# Tuning a nanobody against a CsbD-like domain

The starting design is a 125-residue nanobody (VHH) that sits against the helices of a CsbD-like domain-containing protein from Alphaproteobacteria. Nothing here is measured in the lab: structures and binding effects alike are computational predictions.

Target: MNALDDLKADLVKLRGEAEVQVHLATMEAKQEWGNIEAKWNRFVAEAGLHKSGEEIGTALQNLGNELRDAYRRLKKAL

Starting nanobody: QVQLVESGGGVVQTGDSLMLSCTVSGHTFILLDLGWFRQTPRKQREFVAAINSAGVLTIYGNSVKGRFTVSRDNAKNMVYLRMNSLKPEDTAVYFCAVIQGGIAKASDESYVSYWGQGTQVTVSS

Structure prediction before any mutation:
């Protein structure tokens, strides 16, 4: 398992947990979810362009870290 | 970059069960929210079911709730639709889809980024 695979698994778990809570939540939480999901869509697109055997670049790692922090903050606020 | 191929369609009788499969290409499968839609010649495409990337949240269209189950297998890059208690009204072309923005809005097809080619399900009286 490489660094990108670990990051994918972490983000999928955090995002999934946050989505369950947002599904039950107020409109404000749903709007914040939408903002984070724009970054998620960019992460999915860039991860899809990542070539096998290539080390994860700084930009993709930073985007993943931003998403990790964002989903964690959303989960705590709910 | 993502291709979806549905299979498992066919002709069945009222009350039968059927399972549809969708194979998803590429190495991003674990990241994708996935869903099913259906289309008849006379109606707009109708939302059927969706499952988030983690596999922990599912939603269903009202006409299929309680009869259909969506699931996913990350090892095989597949998403499934188990259809129980089929009715003639379920006759349609069924499409696999990738959903963007989370699955809460999956009933709005403007959030679909990729479609499969579809598989026909026909339910006889």
């Amino acid at each position: 398992m490489n660094a990108l695979d670990d990051l994918k698994a972490d983000l999928v778990k955090l995002r999934g947990e946050a989505e369950v809570q947002v599904h039950l939540a107020t409109m404000e939480a749903k709007q914040e979810w939408g903002n984070i999901e724009a970054k998620w869509n960019r992460f999915v697109a860039e991860a899809g362009l990542h070539k096998s055997g290539e080390e994860i670049g700084t930009a993709l790692q930073n985007l993943g870290n931003e998403l990790r922090d964002a989903y964690r903050r959303l989960k705590k606020a709910l | 970059q993502v291709q979806l191929v549905e299979s498992g369609g066919g002709v069945v009788q009222t009350g039968d069960s059927l399972m549809l499969s969708c194979t998803v290409s590429g190495h991003t499968f674990i990241l994708l929210d996935l869903g099913w839609f259906r289309q008849t010649p006379r109606k707009q495409r109708e939302f059927v079911a969706a499952i988030n990337s983690a596999g922990v949240l599912t939603i269903y269209g009202n006409s299929v709730k309680g009869r259909f189950t969506v699931s996913r297998d990350n090892a095989k890059n597949m998403v499934y639709l188990r259809m129980n208690s089929l009715k003639p009204e379920d006759t349609a072309v069924y499409f696999c889809a990738v959903i963007q923005g989370g699955i809460a809005k999956a009933s709005d097809e403007s959030y679909v980024s990729y479609w499969g080619q579809g598989t026909q399900v026909t339910v006889s009286s």

Numbering runs sequentially along each chain rather than following an antibody scheme. In CDR1, Leu31 rests on a largely hydrophobic patch, Asp33 pairs with target Arg15, and His27 hydrogen-bonds to the target backbone at Ala47 and His50. CDR2 follows the target helix from Val12 to His23, while CDR3 makes backbone hydrogen bonds to target Glu19, Trp33 and Glu37.

## Round 1: L31V/L32R

Binder Leu31 packs against target Lys8, Trp40, Phe43 and Val44, while Leu32 only grazes Val44. Relative to the running best, here the starting design, L31V/L32R is likely detrimental to binding.

Val31 picks up target Val12 but loses Phe43, and Arg32 settles against Val44. Valine may be too short for this patch, though the two swaps can't be judged separately.

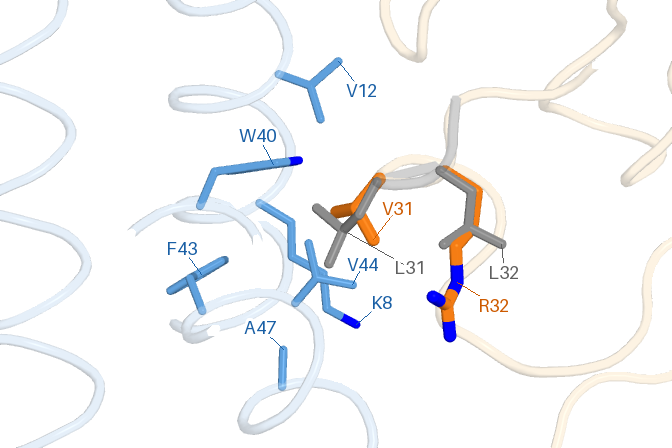
L31V/L32R near target Lys8, Trp40, Phe43 and Val44, with old side chains gray, new ones orange and target residues blue. Throughout, dashed lines are the polar contacts of just the one model drawn; the text counts only contacts that most of the models share.

## Round 2: A104L

Binder Ala104, in CDR3, just brushes target Glu19. Variant A104L is predicted to be affinity-enhancing and becomes the running best.

Leu104 packs against target Glu19, Val22 and His23. The larger side chain probably buries surface that a methyl group cannot reach.

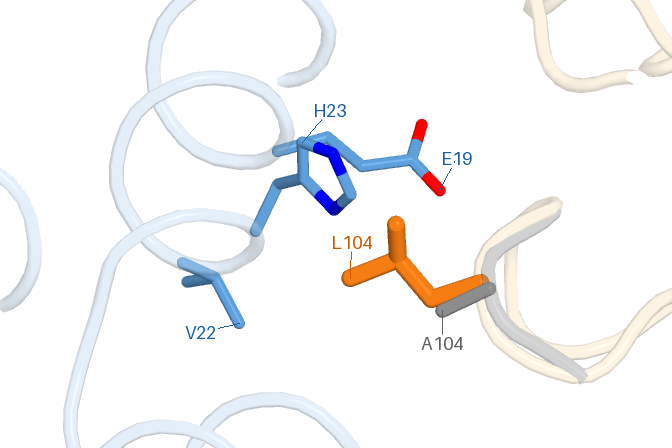
A104L with target Glu19, Val22 and His23.

## Round 3: D33Y

Binder Asp33 forms a salt bridge with target Arg15, but also lies near the like charges of Glu19 and Glu37. Once D33Y is introduced, the nanobody is expected to bind far more weakly.

The variant has no reliable pose to inspect. Presumably losing the salt bridge outweighs any relief from repulsion, and the ring's bulk may add to the cost.

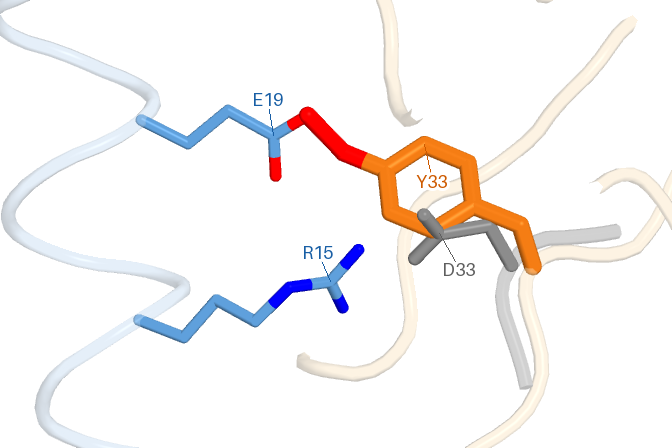
D33Y with target Arg15 and Glu19.

## Round 4: I103L

Binder Ile103 hydrogen-bonds to target Glu19 through its backbone. Predicted binding after I103L is better than that of the running best, so the swap is kept.

Leu103 holds the same bond, but its neighbor Leu104 trades target Glu19 for Lys30 and Trp33. Moving the side-chain branch away from the backbone may let the loop seat Leu104 better.

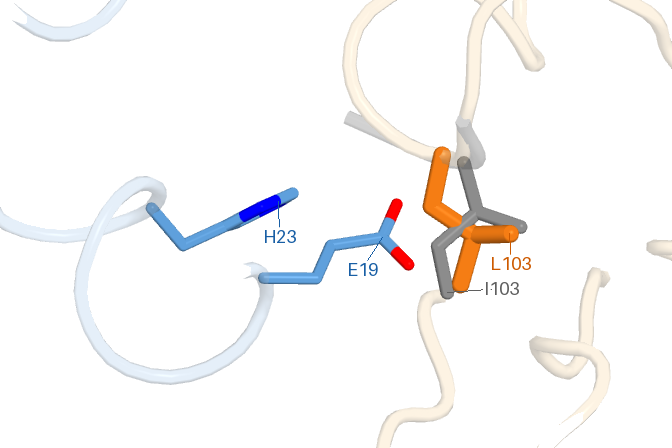
I103L with target Glu19 and His23.

## Round 5: L103V

Binder Leu103, with its backbone bond to target Glu19, now becomes valine. The computed outcome is a loss of binding.

That bond survives, but Leu104 slips back to target Glu19, leaving Lys30 and Trp33. Binder Gly102 also loses its bond to target Glu37, although Leu57 gains target Val20. Valine and isoleucine are both beta-branched, which suggests that this shape suits the loop poorly.

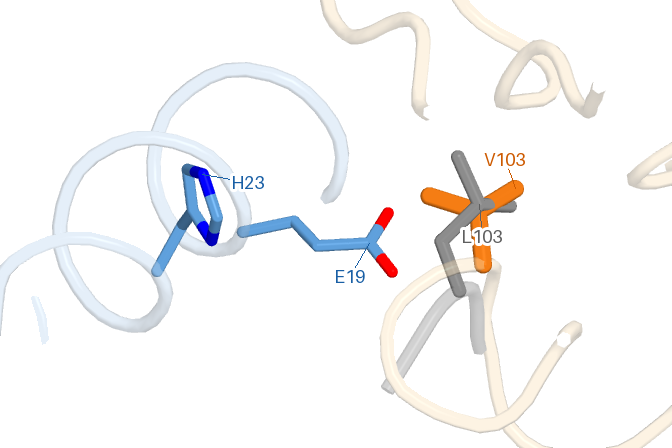
L103V with target Glu19 and His23.

## Round 6: L104N

Binder Leu104 packs against target Val22, His23, Lys30 and Trp33. In this model, L104N appears to leave the nanobody much worse at binding.

Asn104 only skims target Glu19 and Trp33. Although close to leucine in size, a polar amide is probably a poor match for the valine, rings and lysine carbon chain here.

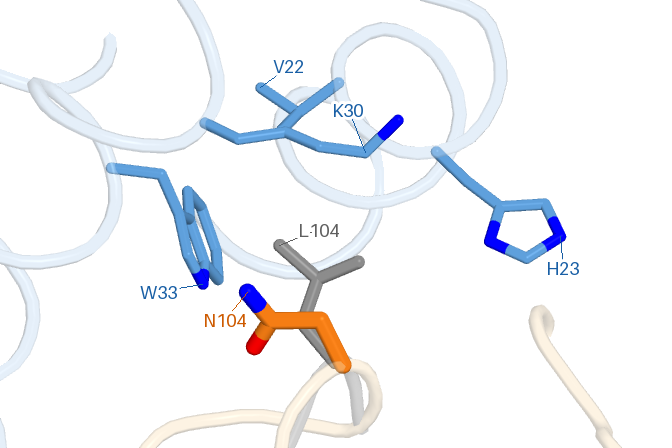
L104N with target Val22, His23, Lys30 and Trp33.

## Round 7: I30H/Q100N

Binder Ile30 leans on target Lys8, and binder Gln100 on target Asn41. Against the running best, I30H/Q100N is likely to weaken binding.

Asn100 keeps its contact, whereas His30 makes only glancing contact with target Lys8 and Val12. Poorer packing on the lysine is a plausible cause, but neither swap is tested alone.

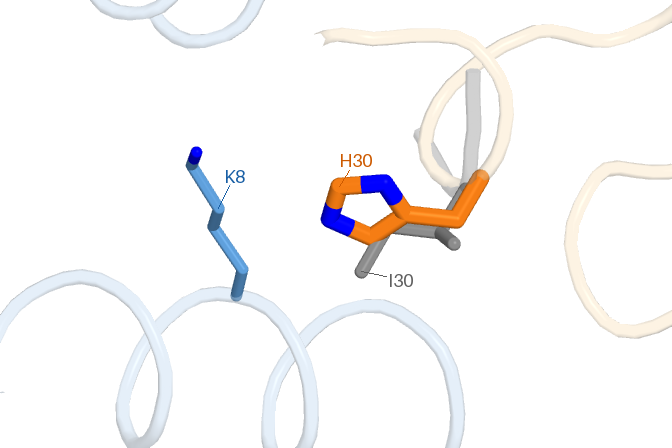
I30H with target Lys8.

## Round 8: S53T/G102Y

Binder Ser53, in CDR2, hydrogen-bonds to target Arg15, and the backbone of Gly102 bonds to target Glu37. Variant S53T/G102Y is predicted to be strongly affinity-lowering.

Thr53 keeps its bond and adds target Val12. Tyr102 packs against target Trp33, Gly34 and Glu37, but the backbone bonds from binder positions 102 and 103 vanish, as does Leu104's contact with Trp33. A displaced CDR3 could explain the result, though the threonine may contribute.

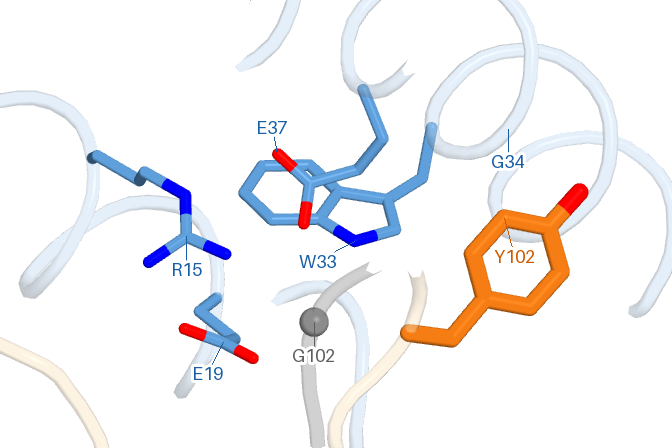
G102Y with target Arg15, Glu19, Trp33, Gly34 and Glu37.

## Round 9: L104S

Serine replaces binder Leu104, which lies against target Val22, His23, Lys30 and Trp33. With L104S introduced, the nanobody becomes a much weaker binder in the prediction.

Ser104 manages only a faint contact with target Glu19. Together with alanine and asparagine, it suggests that this spot needs both size and hydrophobicity.

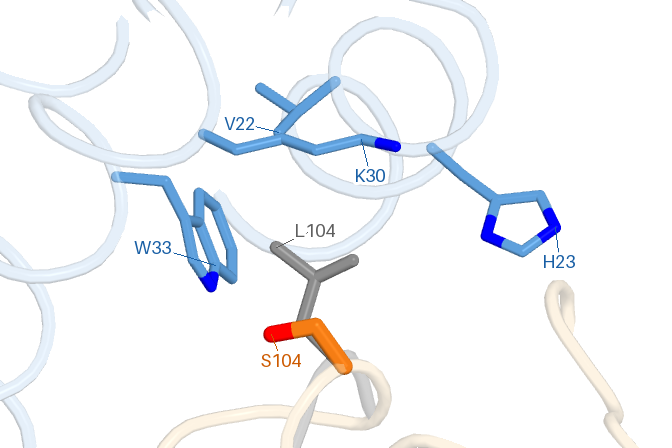
L104S with target Val22, His23, Lys30 and Trp33.

## Round 10: L31I

Binder Leu31, on target Lys8, Trp40, Phe43 and Val44, is exchanged for its isomer. Modelled binding after L31I is worse than that of the running best.

Like valine, Ile31 gains target Val12 and misses Phe43. The rest of CDR1 adjusts: His27 moves a hydrogen bond from the target backbone at Ala47 to Val44, and Thr28 bonds to target Lys8 while Ile30 leaves it. Leucine's shape, and not just its size, seems to matter for reaching Phe43.

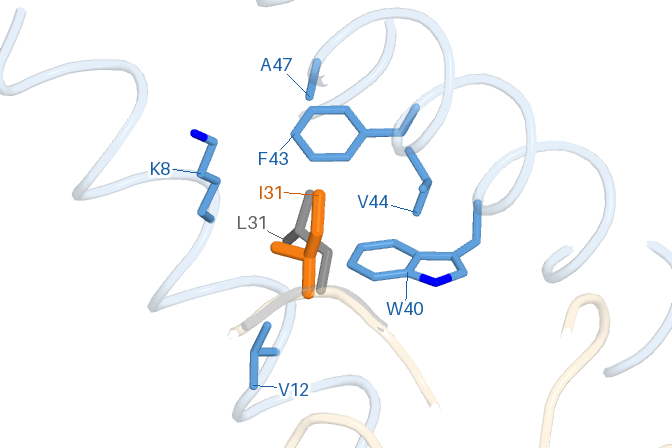
L31I with target Lys8, Val12, Trp40, Phe43 and Val44.

## Round 11: V56N/L57Y

In CDR2, Val56 rests on target Gly16, and Leu57 on target Glu19 and His23. The predicted outcome of V56N/L57Y is a gain in binding, and both swaps join the running best.

Asn56 stays on Gly16 and adds a hydrogen bond to its backbone, which glycine leaves accessible. Tyr57 packs against target Val20 and His23 and hydrogen-bonds to the histidine. Both add a polar bond while still packing, which likely helps, but the credit can't be divided.

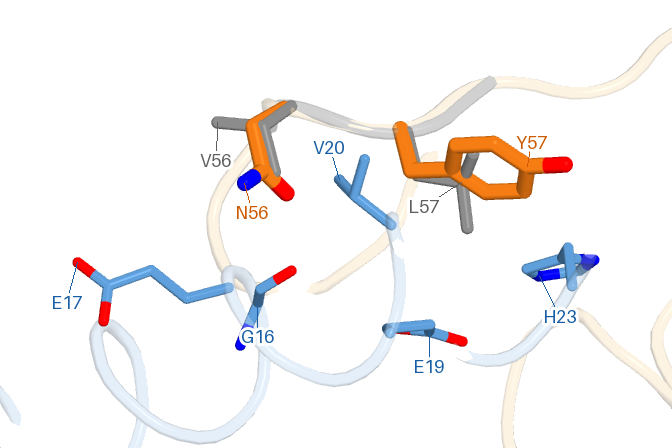
V56N/L57Y with target Gly16, Glu17, Glu19, Val20 and His23.

## Round 12: S53Y

Tyrosine replaces binder Ser53, a hydrogen-bond partner of target Arg15. In this model, S53Y appears to leave the nanobody far worse at binding.

No dependable pose emerges. One possibility is that the ring is too big for the space beside Arg15 and cannot put its hydroxyl where serine's sits.

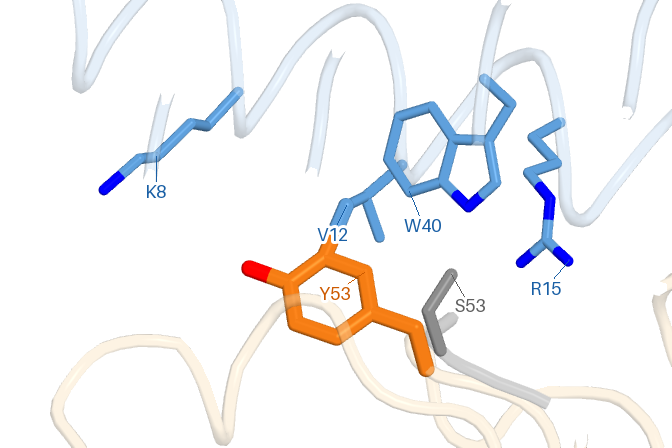
S53Y with target Lys8, Val12, Arg15 and Trp40.

## Round 13: G101T

By now, binder Gly101 has only light contact with target Trp33, Glu37 and Asn41. G101T is likely neutral for binding, and the running best stays unchanged.

Thr101 touches the same residues just as lightly. Binder Leu103 gains packing on target Glu19 while Gln100 loses target Asn41, so these small shifts may cancel.

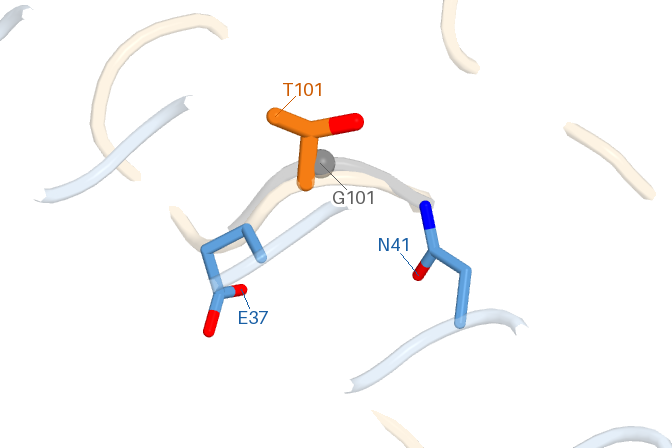
G101T with target Glu37 and Asn41.

## Round 14: D33L

Binder Asp33, still paired with target Arg15 near Glu19 and Glu37, becomes leucine. Variant D33L is computed to lower affinity sharply.

Leu33 finds no stable partner. Binder Asn52 and Leu103 gain packing on target Glu19, but CDR3 loses its backbone bonds to Glu19 and Glu37 and its contact with Asn41. Since leucine and tyrosine both fare badly, the missing charge is a likelier explanation than ring bulk alone.

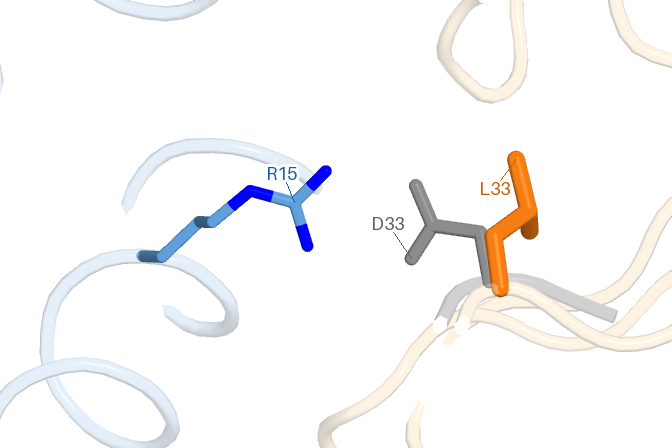
D33L with target Arg15.

## Round 15: L104N

This swap returns, now alongside Asn56 and Tyr57, with binder Leu104 still on target Val22, His23, Lys30 and Trp33. Once L104N is introduced, the nanobody is predicted to bind far more weakly.

Asn104 merely brushes target His23 and Trp33. The new CDR2 bonds apparently cannot make up for the lost hydrophobic packing.

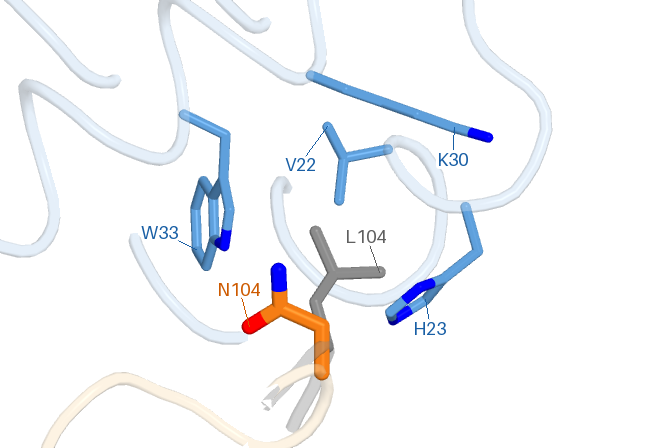
L104N with target Val22, His23, Lys30 and Trp33.

## Round 16: L31K

Lysine replaces binder Leu31 against target Lys8, Trp40, Phe43 and Val44. Expected binding after L31K is far worse than that of the running best.

There is no trustworthy pose, so the reason is an inference: the swap would push a positive charge into a greasy patch, right beside target Lys8.

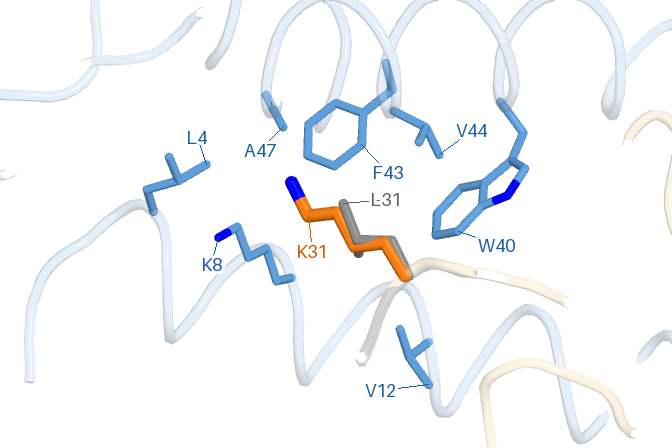
L31K laid onto the earlier design's pose, with target Lys8, Val12, Trp40, Phe43 and Val44.

## What this target wants

The best design overall carries V56N/L57Y/I103L/A104L. It is predicted to bind far better than the start, with a confidently modelled interface.

Final nanobody: QVQLVESGGGVVQTGDSLMLSCTVSGHTFILLDLGWFRQTPRKQREFVAAINSAGNYTIYGNSVKGRFTVSRDNAKNMVYLRMNSLKPEDTAVYFCAVIQGGLLKASDESYVSYWGQGTQVTVSS

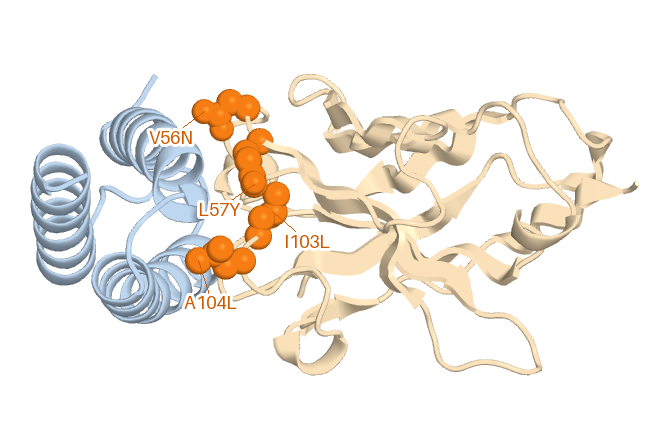
The final complex, with the target pale blue, the binder pale orange and side chains that differ from the start as orange spheres.

The predictions favor two leucine anchors on the binder: Leu31 on target Lys8, Trp40, Phe43 and Val44, and Leu104 on target Val22, His23, Lys30 and Trp33. Target Arg15 is best served by the negative charge of binder Asp33 and a small hydroxyl side chain at 53.

In CDR2, the favored pair is Asn56 and Tyr57, combining packing with hydrogen bonds to target Gly16 and His23. In CDR3, Gly102 and Leu103 go with intact backbone bonds to target Glu37 and Glu19, while position 101 tolerates threonine.

On the binder, the predictions argue against beta-branching at 31 or 103, lysine at 31, hydrophobic replacements at 33, a large ring at 53, and small or polar residues at 104. Bulk at 102 and histidine at 30 also look risky, though each appears only alongside another swap.